# Nanobody substitutions at the surface of a hexapeptide-repeat transferase

A surface of short strands and glycine-rich loops, scattered with carboxylates and arginines, poses a chemical problem: a binder must cover it closely while compensating the polar groups it takes away from water. Here that surface belongs to the hexapeptide (six repeat-containing) transferase of Okibacterium fritillariae, and the binder is a 114-residue nanobody. All structures and binding outcomes are computational estimates, and none has been measured.

Target sequence: MTLWIRAWGGNVGAGLTVERGATLRHPPSSGWDIGTAVYLGRNCILDIQPGAVLAIGSRTKIMHFVVIGAETRIEIGEDVQISEFSSVRDANHVIDSPVVIAKSGMKSSAISIGNDVWVGRGSAVLSGAKIESGAVVGANSVVNKGVDSDSIVAGAPARLLRKRQNR

Starting nanobody: QVQLVESGGGLVQVGGSLRLSCVVSGSTFDRRPFGWYRQAPGKRREMVADITVLGLANYAGSVKGRFTISRDNAKKTSYLQMNNVKPEDTGVYYCRLRFSRDYWGQGTQVTVSS

Here is the predicted structure of the unmutated complex.
């Protein structure tokens, strides 16, 4: 995986771990910047469009069956955990048009996830989400807005439960 | 290849302000997060602030509310605005360019005097 990413102009630090079944939907590009000791779990899908940017900070773990879909830009910081079966996608179908949704095209807005973030299993991080450092997203949540630093949020749509303490 | 140059360090009085700059050269991947770190004598290097390409900033608790990190992607430059400085802010300040490989500047000295 590391040599493959670099062969297509991507940047990857040492210690990339890739479990069996990980899939790249498109070739890597010079827009890929992956830190050291990054982990990609079983059957993860990286659906990164040509010309899109994928940035993943060091020691970040993308757990099993996670889908990352980038039309423009997805940034994920250091020491992040994206738990099993979660989705991070920066694009949606256009729905307010006179044609069927499948033919209406896509609308994208970059996603930014800070450092020391935990995205609970089965959660969806939607187009334009900005999750600040230290945030926690509860299991099976939908994040469609900004999440402030050190906040614990949950639900669909995600709402603030409380702040982390002793930070 | 890739070089980071800090500037703007010097002597500043307690309660004063100082602005540090970090210019990146030689990088074709200048869209990486910037970080600012500092090291006081006898202490380990600690994170002060970092900022993503999209402008998402993160701060150490000891500087939150007093320091502001920013970036100018066109100039490949990061700034650290230090306000209401304290003696504890004395040290060598380093900028860091992250991800696939760590790049560090040589550092700039900040000395806070009473």
């Amino acid at each position: 995986m590391t040599l493959w990413i670099r062969a297509w102009g991507g940047n990857v630090g040492a210690g990339l771990t890739v479990e069996r079944g990980a899939t790249l939907r498109h070739p890597p590009s010079s827009g890929w910047d992956i830190g050291t000791a990054v982990y990609l779990g079983r059957n993860c899908i990286l659906d990164i469009q040509p010309g899109a940017v994928l940035a993943i900070g060091s020691r970040t773990k993308i757990m099993h069956f996670v889908v990352i879909g980038a039309e423009t830009r997805i940034e994920i910081g250091e020491d992040v955990q994206i738990s099993e079966f979660s989705s991070v996608r920066d694009a949606n179908h256009v729905i307010d048009s006179p044609v069927v949704i499948a033919k209406s095209g896509m609308k994208s807005s970059a996603i930014s996830i800070g450092n020391d973030v935990w995205v609970g299993r089965g959660s969806a991080v939607l187009s334009g989400a900005k999750i600040e450092s230290g945030a926690v997203v509860g299991a099976n949540s939908v994040v469609n807005k900004g999440v402030d630093s050190d906040s614990i949020v949950a639900g669909a749509p995600a709402r603030l439960l409380r702040k982390r303490q002793n930070r | 290849q890739v070089q980071l140059v800090e500037s703007g360090g010097g002597l500043v009085q307690v309660g004063g302000s100082l602005r540090l700059s970090c210019v990146v050269s030689g990088s074709t991947f200048d869209r990486r997060p910037f970080g600012w770190y500092r090291q006081a004598p006898g202490k380990r290097r600690e994170m002060v602030a970092d900022i993503t390409v999209l402008g998402l900033a993160n701060y150490a608790g000891s500087v939150k509310g007093r320091f502001t990190i920013s970036r100018d992607n066109a100039k490949k430059t990061s700034y650290l605005q230090m306000n209401n400085v304290k003696p504890e802010d004395t040290g060598v300040y380093y900028c860091r360019l992250r991800f696939s490989r760590d790049y560090w500047g040589q550092g700039t000295q900040v000395t806070v005097s009473s």

Numbering is sequential along each chain rather than by an antibody scheme. Each step modifies the best design so far and is compared with it. Substitutions are always in the nanobody, and target residues are labelled as such.

## Positions across the binding loops

Step 1 changes L to H at position 56 in CDR2, giving a poorer predicted binder. Neither this variant nor the starting design can be placed reliably on the target, so contacts offer no explanation. L56 is retained.

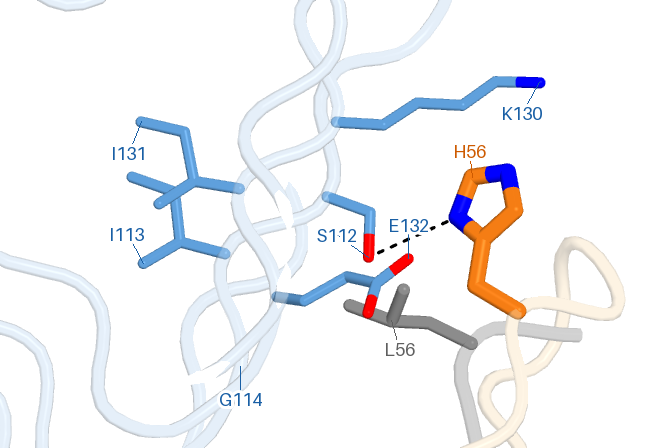
L to H at position 56 near target S112, I113 and E132, with the old side chain gray, the new one orange and target residues blue. Dashes in these pictures mark polar contacts in a single prediction; a bond that most other predictions lack is treated as absent in the text.

Step 2 combines R to I at position 31 in CDR1 with F to N at position 99 in CDR3, and is predicted to bind far better. A defined binding mode emerges, in which N99 lies against target D33 and hydrogen-bonds to it, while I31 makes no consistent contact. An amide plausibly suits a carboxylate better than a phenyl ring does, but the two effects cannot be separated. Both substitutions are carried forward.

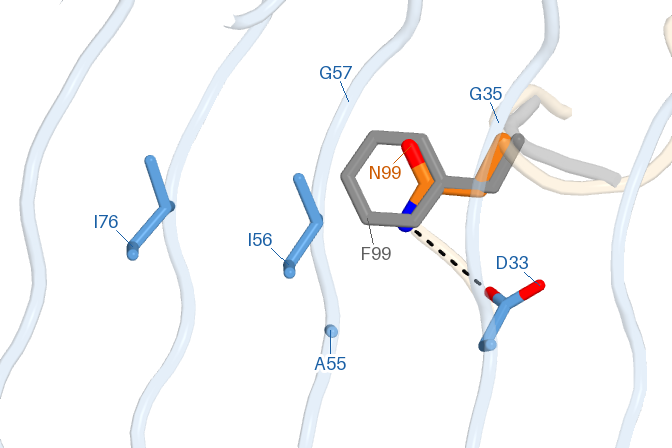
F to N at position 99, with target D33, G35, A55 and I56.

In step 3, R to G at position 98 in CDR3 underperforms in silico. R98 rests against target E78, a contact that glycine gives up. New hydrogen bonds from N99 to the backbone of target D33 and I56 apparently do not compensate, and glycine may also loosen the loop. R98 stays.

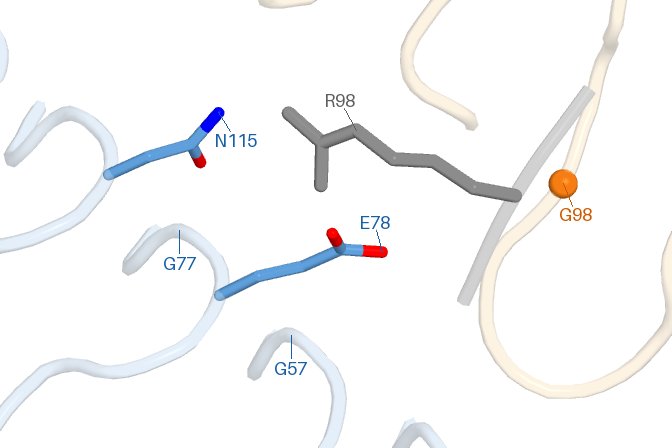
R to G at position 98, with target G57, G77, E78 and N115.

## Polar side chains of the three CDRs

Step 4, D to T at position 50 in CDR2, is predicted to be severely damaging. D50 hydrogen-bonds to target N115, which threonine only grazes. Target E78 also changes partners, losing its salt bridge with R96 and forming one with R98. The aspartate is kept, and may help align the interface beyond its own contact.

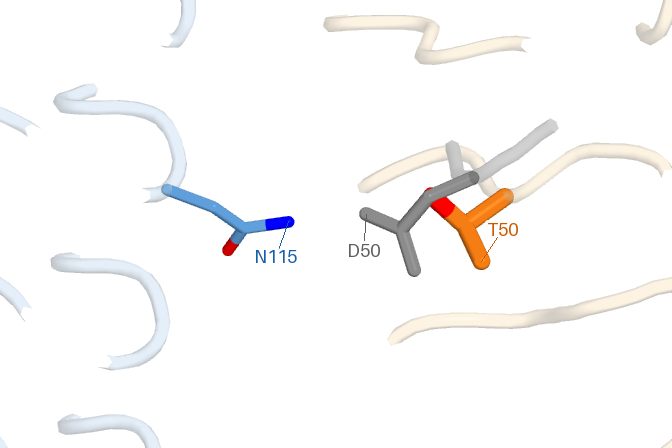
D to T at position 50, with target N115.

Step 5 pairs D to Q at position 30 in CDR1 with N to H at position 99, and is far inferior by the score. Q30 brushes the target where D30 had no lasting contact. H99 spreads over target D33, I56 and G57, but hydrogen-bonds to D33 through its backbone instead of its side chain. T52 loses its packing against target E75, and the target E78 salt bridge again passes from R96 to R98. Either substitution could be responsible, and neither is adopted.

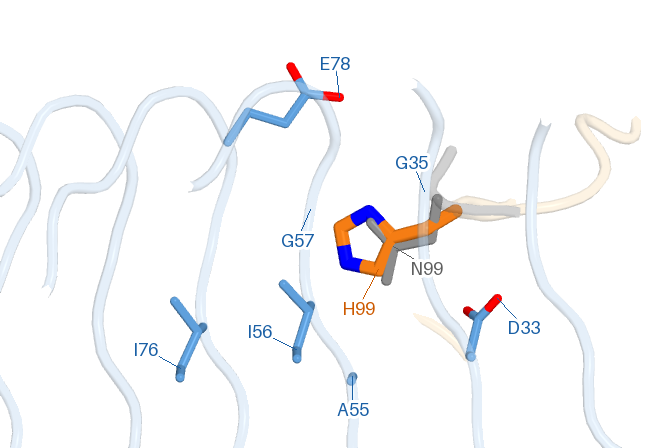
N to H at position 99, with target D33, A55, I56 and G57.

With R to T at position 32 in CDR1, step 6 is predicted to bind much worse. Both side chains only skim target D33, so direct contacts explain little. Elsewhere, N58 leaves target S133, and R98 replaces R96 as the salt-bridge partner of target E78. R32 is retained, and its charge may help orient the nanobody on this acidic surface.

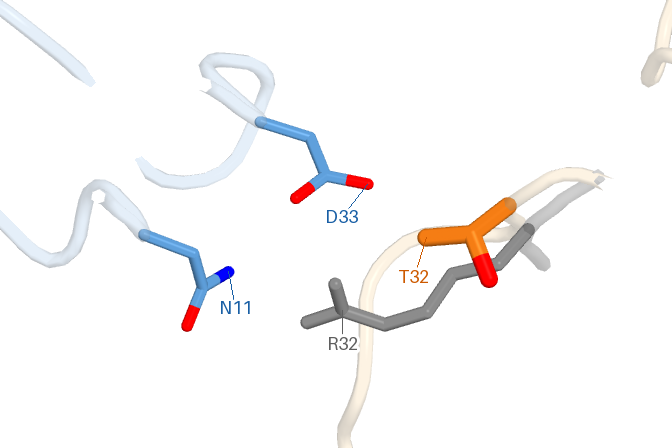
R to T at position 32, with target N11 and D33.

## CDR2 and its companion loops along the target strands

Step 7 substitutes V to E at position 53 and yields a far poorer predicted binder. V53 sits against target R73. Glutamate forms a salt bridge with that arginine and a backbone hydrogen bond to target E75, but also brings its negative charge close to E75. Repulsion and the cost of shedding water probably outweigh the gains, and valine remains.

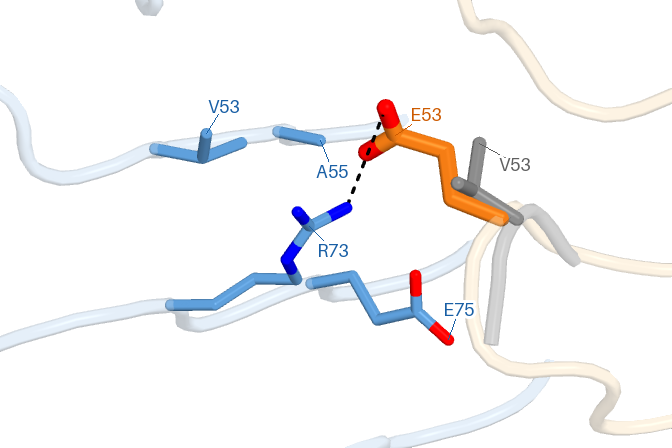
V to E at position 53, with target R73 and E75.

In step 8, T to M at position 52 is predicted to be advantageous. T52 contacts and hydrogen-bonds to target E75. Methionine forfeits that bond but extends across target E75, I76 and G77, suggesting that broader nonpolar coverage is worth more here. M52 joins the best design so far.

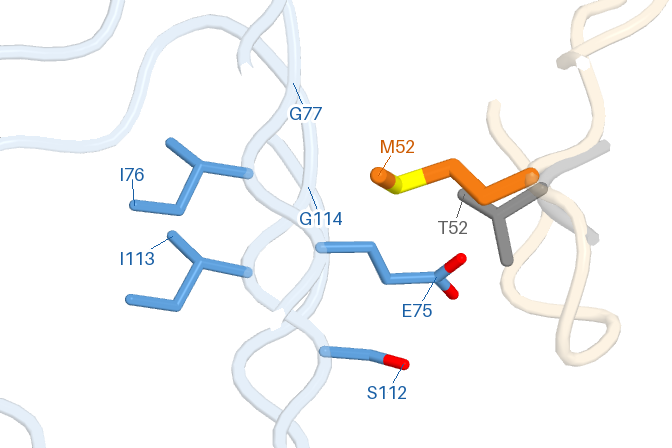
T to M at position 52, with target E75, I76 and G77.

Step 9 introduces L to T at position 54 and N to F at position 58, and underperforms in silico. T54 keeps the backbone hydrogen bond to target E75 and adds a bond to target S112, but loses leucine's packing against target R73 and E75. F58 touches target S133 as asparagine did, and M52 shifts from target G77 to G114. Lost packing at position 54 is a plausible but unisolated cause, and both substitutions are dropped.

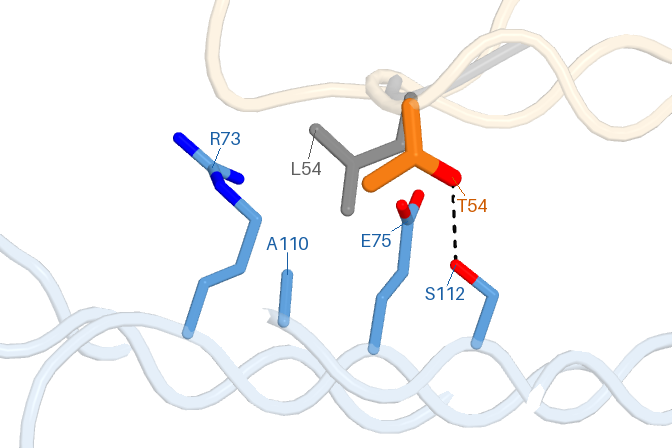
L to T at position 54, with target R73, E75, A110 and S112.

Step 10, L to N at position 54 together with S to R at position 100 in CDR3, is predicted to bind far worse. The nanobody no longer has a dependable placement. Previously, L54 covered target R73 and E75, while S100 nestled against target N11 and V12 and hydrogen-bonded to D33 through side chain and backbone. Arginine may be too large, asparagine too polar, or both. Neither is kept.

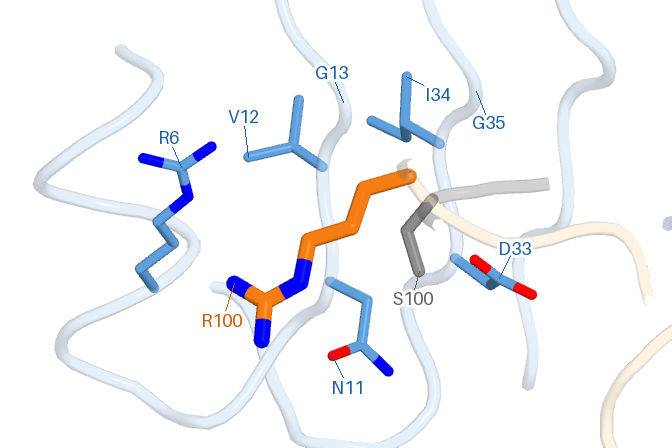
S to R at position 100, with target N11, V12, G13 and D33.

Step 11 makes I to V at position 31 and L to M at position 54, a pair predicted to be tolerated, with essentially no change. Both residues at position 31 contact the target only marginally. M54 preserves leucine's packing and backbone hydrogen bond and also reaches target A110, while M52 loses target G77. Similar nonpolar side chains seem able to do the same job, and I31 and L54 stay.

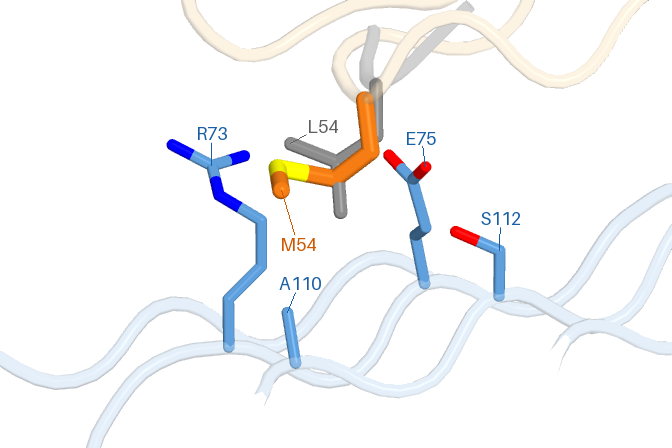
L to M at position 54, with target R73, E75 and A110.

For step 12, N to D at position 58 outperforms the best design so far in silico. Aspartate maintains the contact with target S133, lies against and hydrogen-bonds to target N115, and forms a salt bridge with target R167. This charge match on a nearly unchanged shape probably explains the gain, although framework K64 now sits near the like-charged R167. D58 is carried forward.

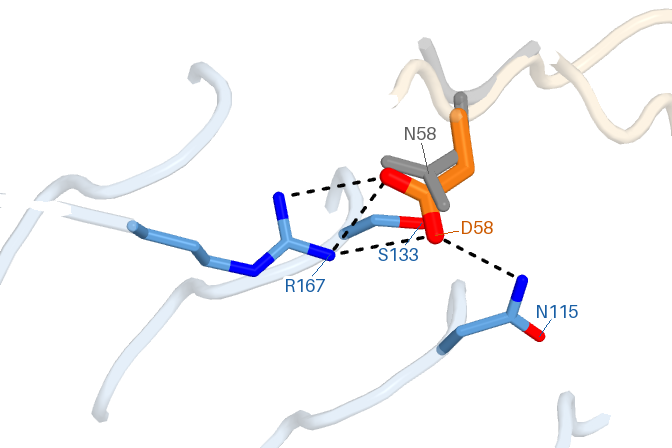
N to D at position 58, with target N115, S133 and R167.

## CDR3 beside target D33

Step 13 joins V to A at position 53 with N to R at position 99, and is predicted to be highly damaging. Alanine scarcely reaches target R73, against which valine rested. R99 trades asparagine's hydrogen bond for a salt bridge with target D33 and contacts target A55 and I56, while the target E78 salt bridge moves from R96 to R98. Lost packing and added bulk may each contribute, and both substitutions are discarded.

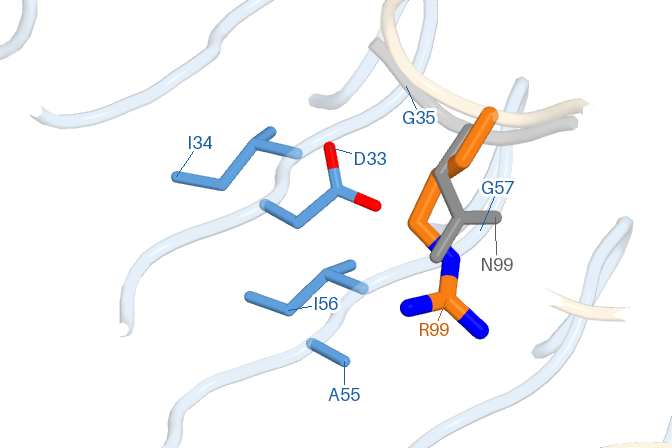
N to R at position 99, with target D33, A55 and I56.

In step 14, S to T at position 100 leaves predicted binding about the same. Threonine reproduces serine's contacts with target N11, V12 and D33, and adds hydrogen bonds to the backbone of target N11 and I34. R32 also settles against target D33. The extra contacts bring no evident benefit, so S100 remains.

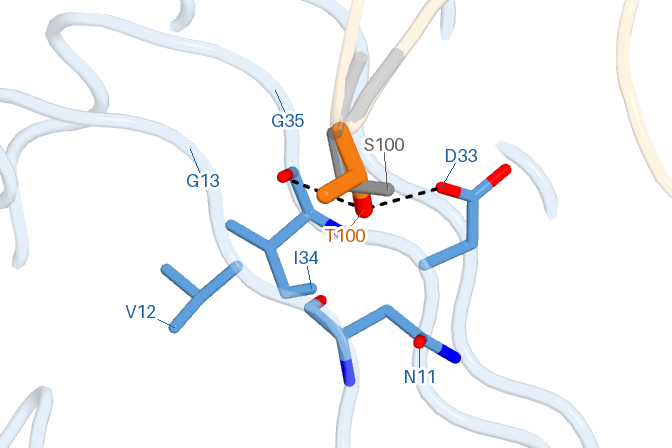
S to T at position 100, with target N11, V12, D33 and I34.

Step 15, N to P at position 99, is inferior by the score. Proline touches target D33 and G35 but has no donor to replace the hydrogen bond to D33, and it constrains the backbone. A new salt bridge from R98 to target E78 evidently does not make up for this, and N99 is kept.

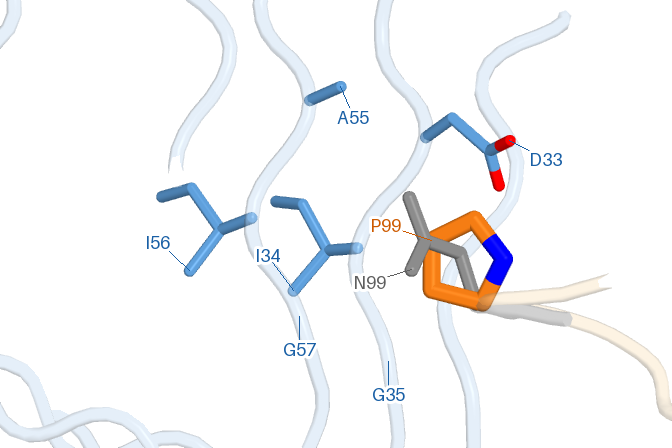
N to P at position 99, with target D33, I34 and G35.

## The assembled interface

The best design overall is that of step 12, carrying I31, M52, D58 and N99. It has a confidently modelled interface and is predicted to bind far better than the starting nanobody.

Final nanobody: QVQLVESGGGLVQVGGSLRLSCVVSGSTFDIRPFGWYRQAPGKRREMVADIMVLGLADYAGSVKGRFTISRDNAKKTSYLQMNNVKPEDTGVYYCRLRNSRDYWGQGTQVTVSS

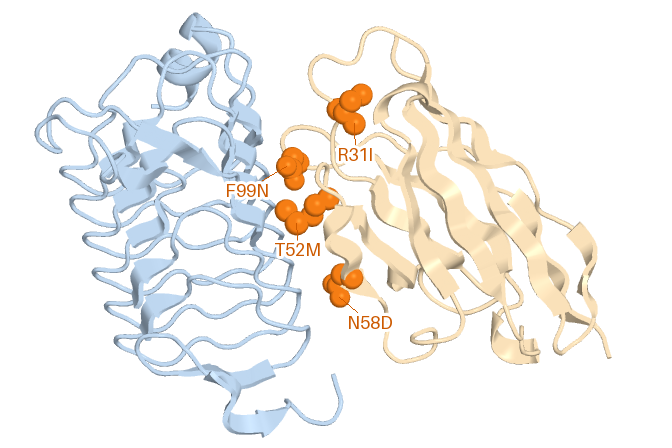
The final complex, with the target pale blue, the nanobody pale orange and side chains that differ from the start as orange spheres.

Around target D33, the predictions favor asparagine at position 99, a small hydroxyl side chain at 100, and arginine at 32, which forms a salt bridge with D33 in the final model. At target E78, they favor R96 as the salt-bridge partner, with R98 resting alongside. Every variant in which R98 takes over that bridge from R96 is a much poorer predicted binder, although the exchange may be a symptom rather than a cause.

In CDR2, the predictions favor nonpolar coverage of the target surface from R73 to G77, with methionine at 52, valine at 53, and leucine or probably methionine at 54. L56 lies against target S112 and E132. Aspartates are preferred at 50 and 58, where both engage target N115 and D58 also pairs with target R167. Nearby, K64 forms a salt bridge with target D150.

The predictions disfavor a negative charge beside target E75, removal of R32, D50 or the R98 side chain, and proline at 99. Less certainly, because they come from paired substitutions, they also argue against bulky residues at 99 or 100 and small or polar ones at 54. An added salt bridge or hydrogen bond does not by itself improve predicted binding at this site.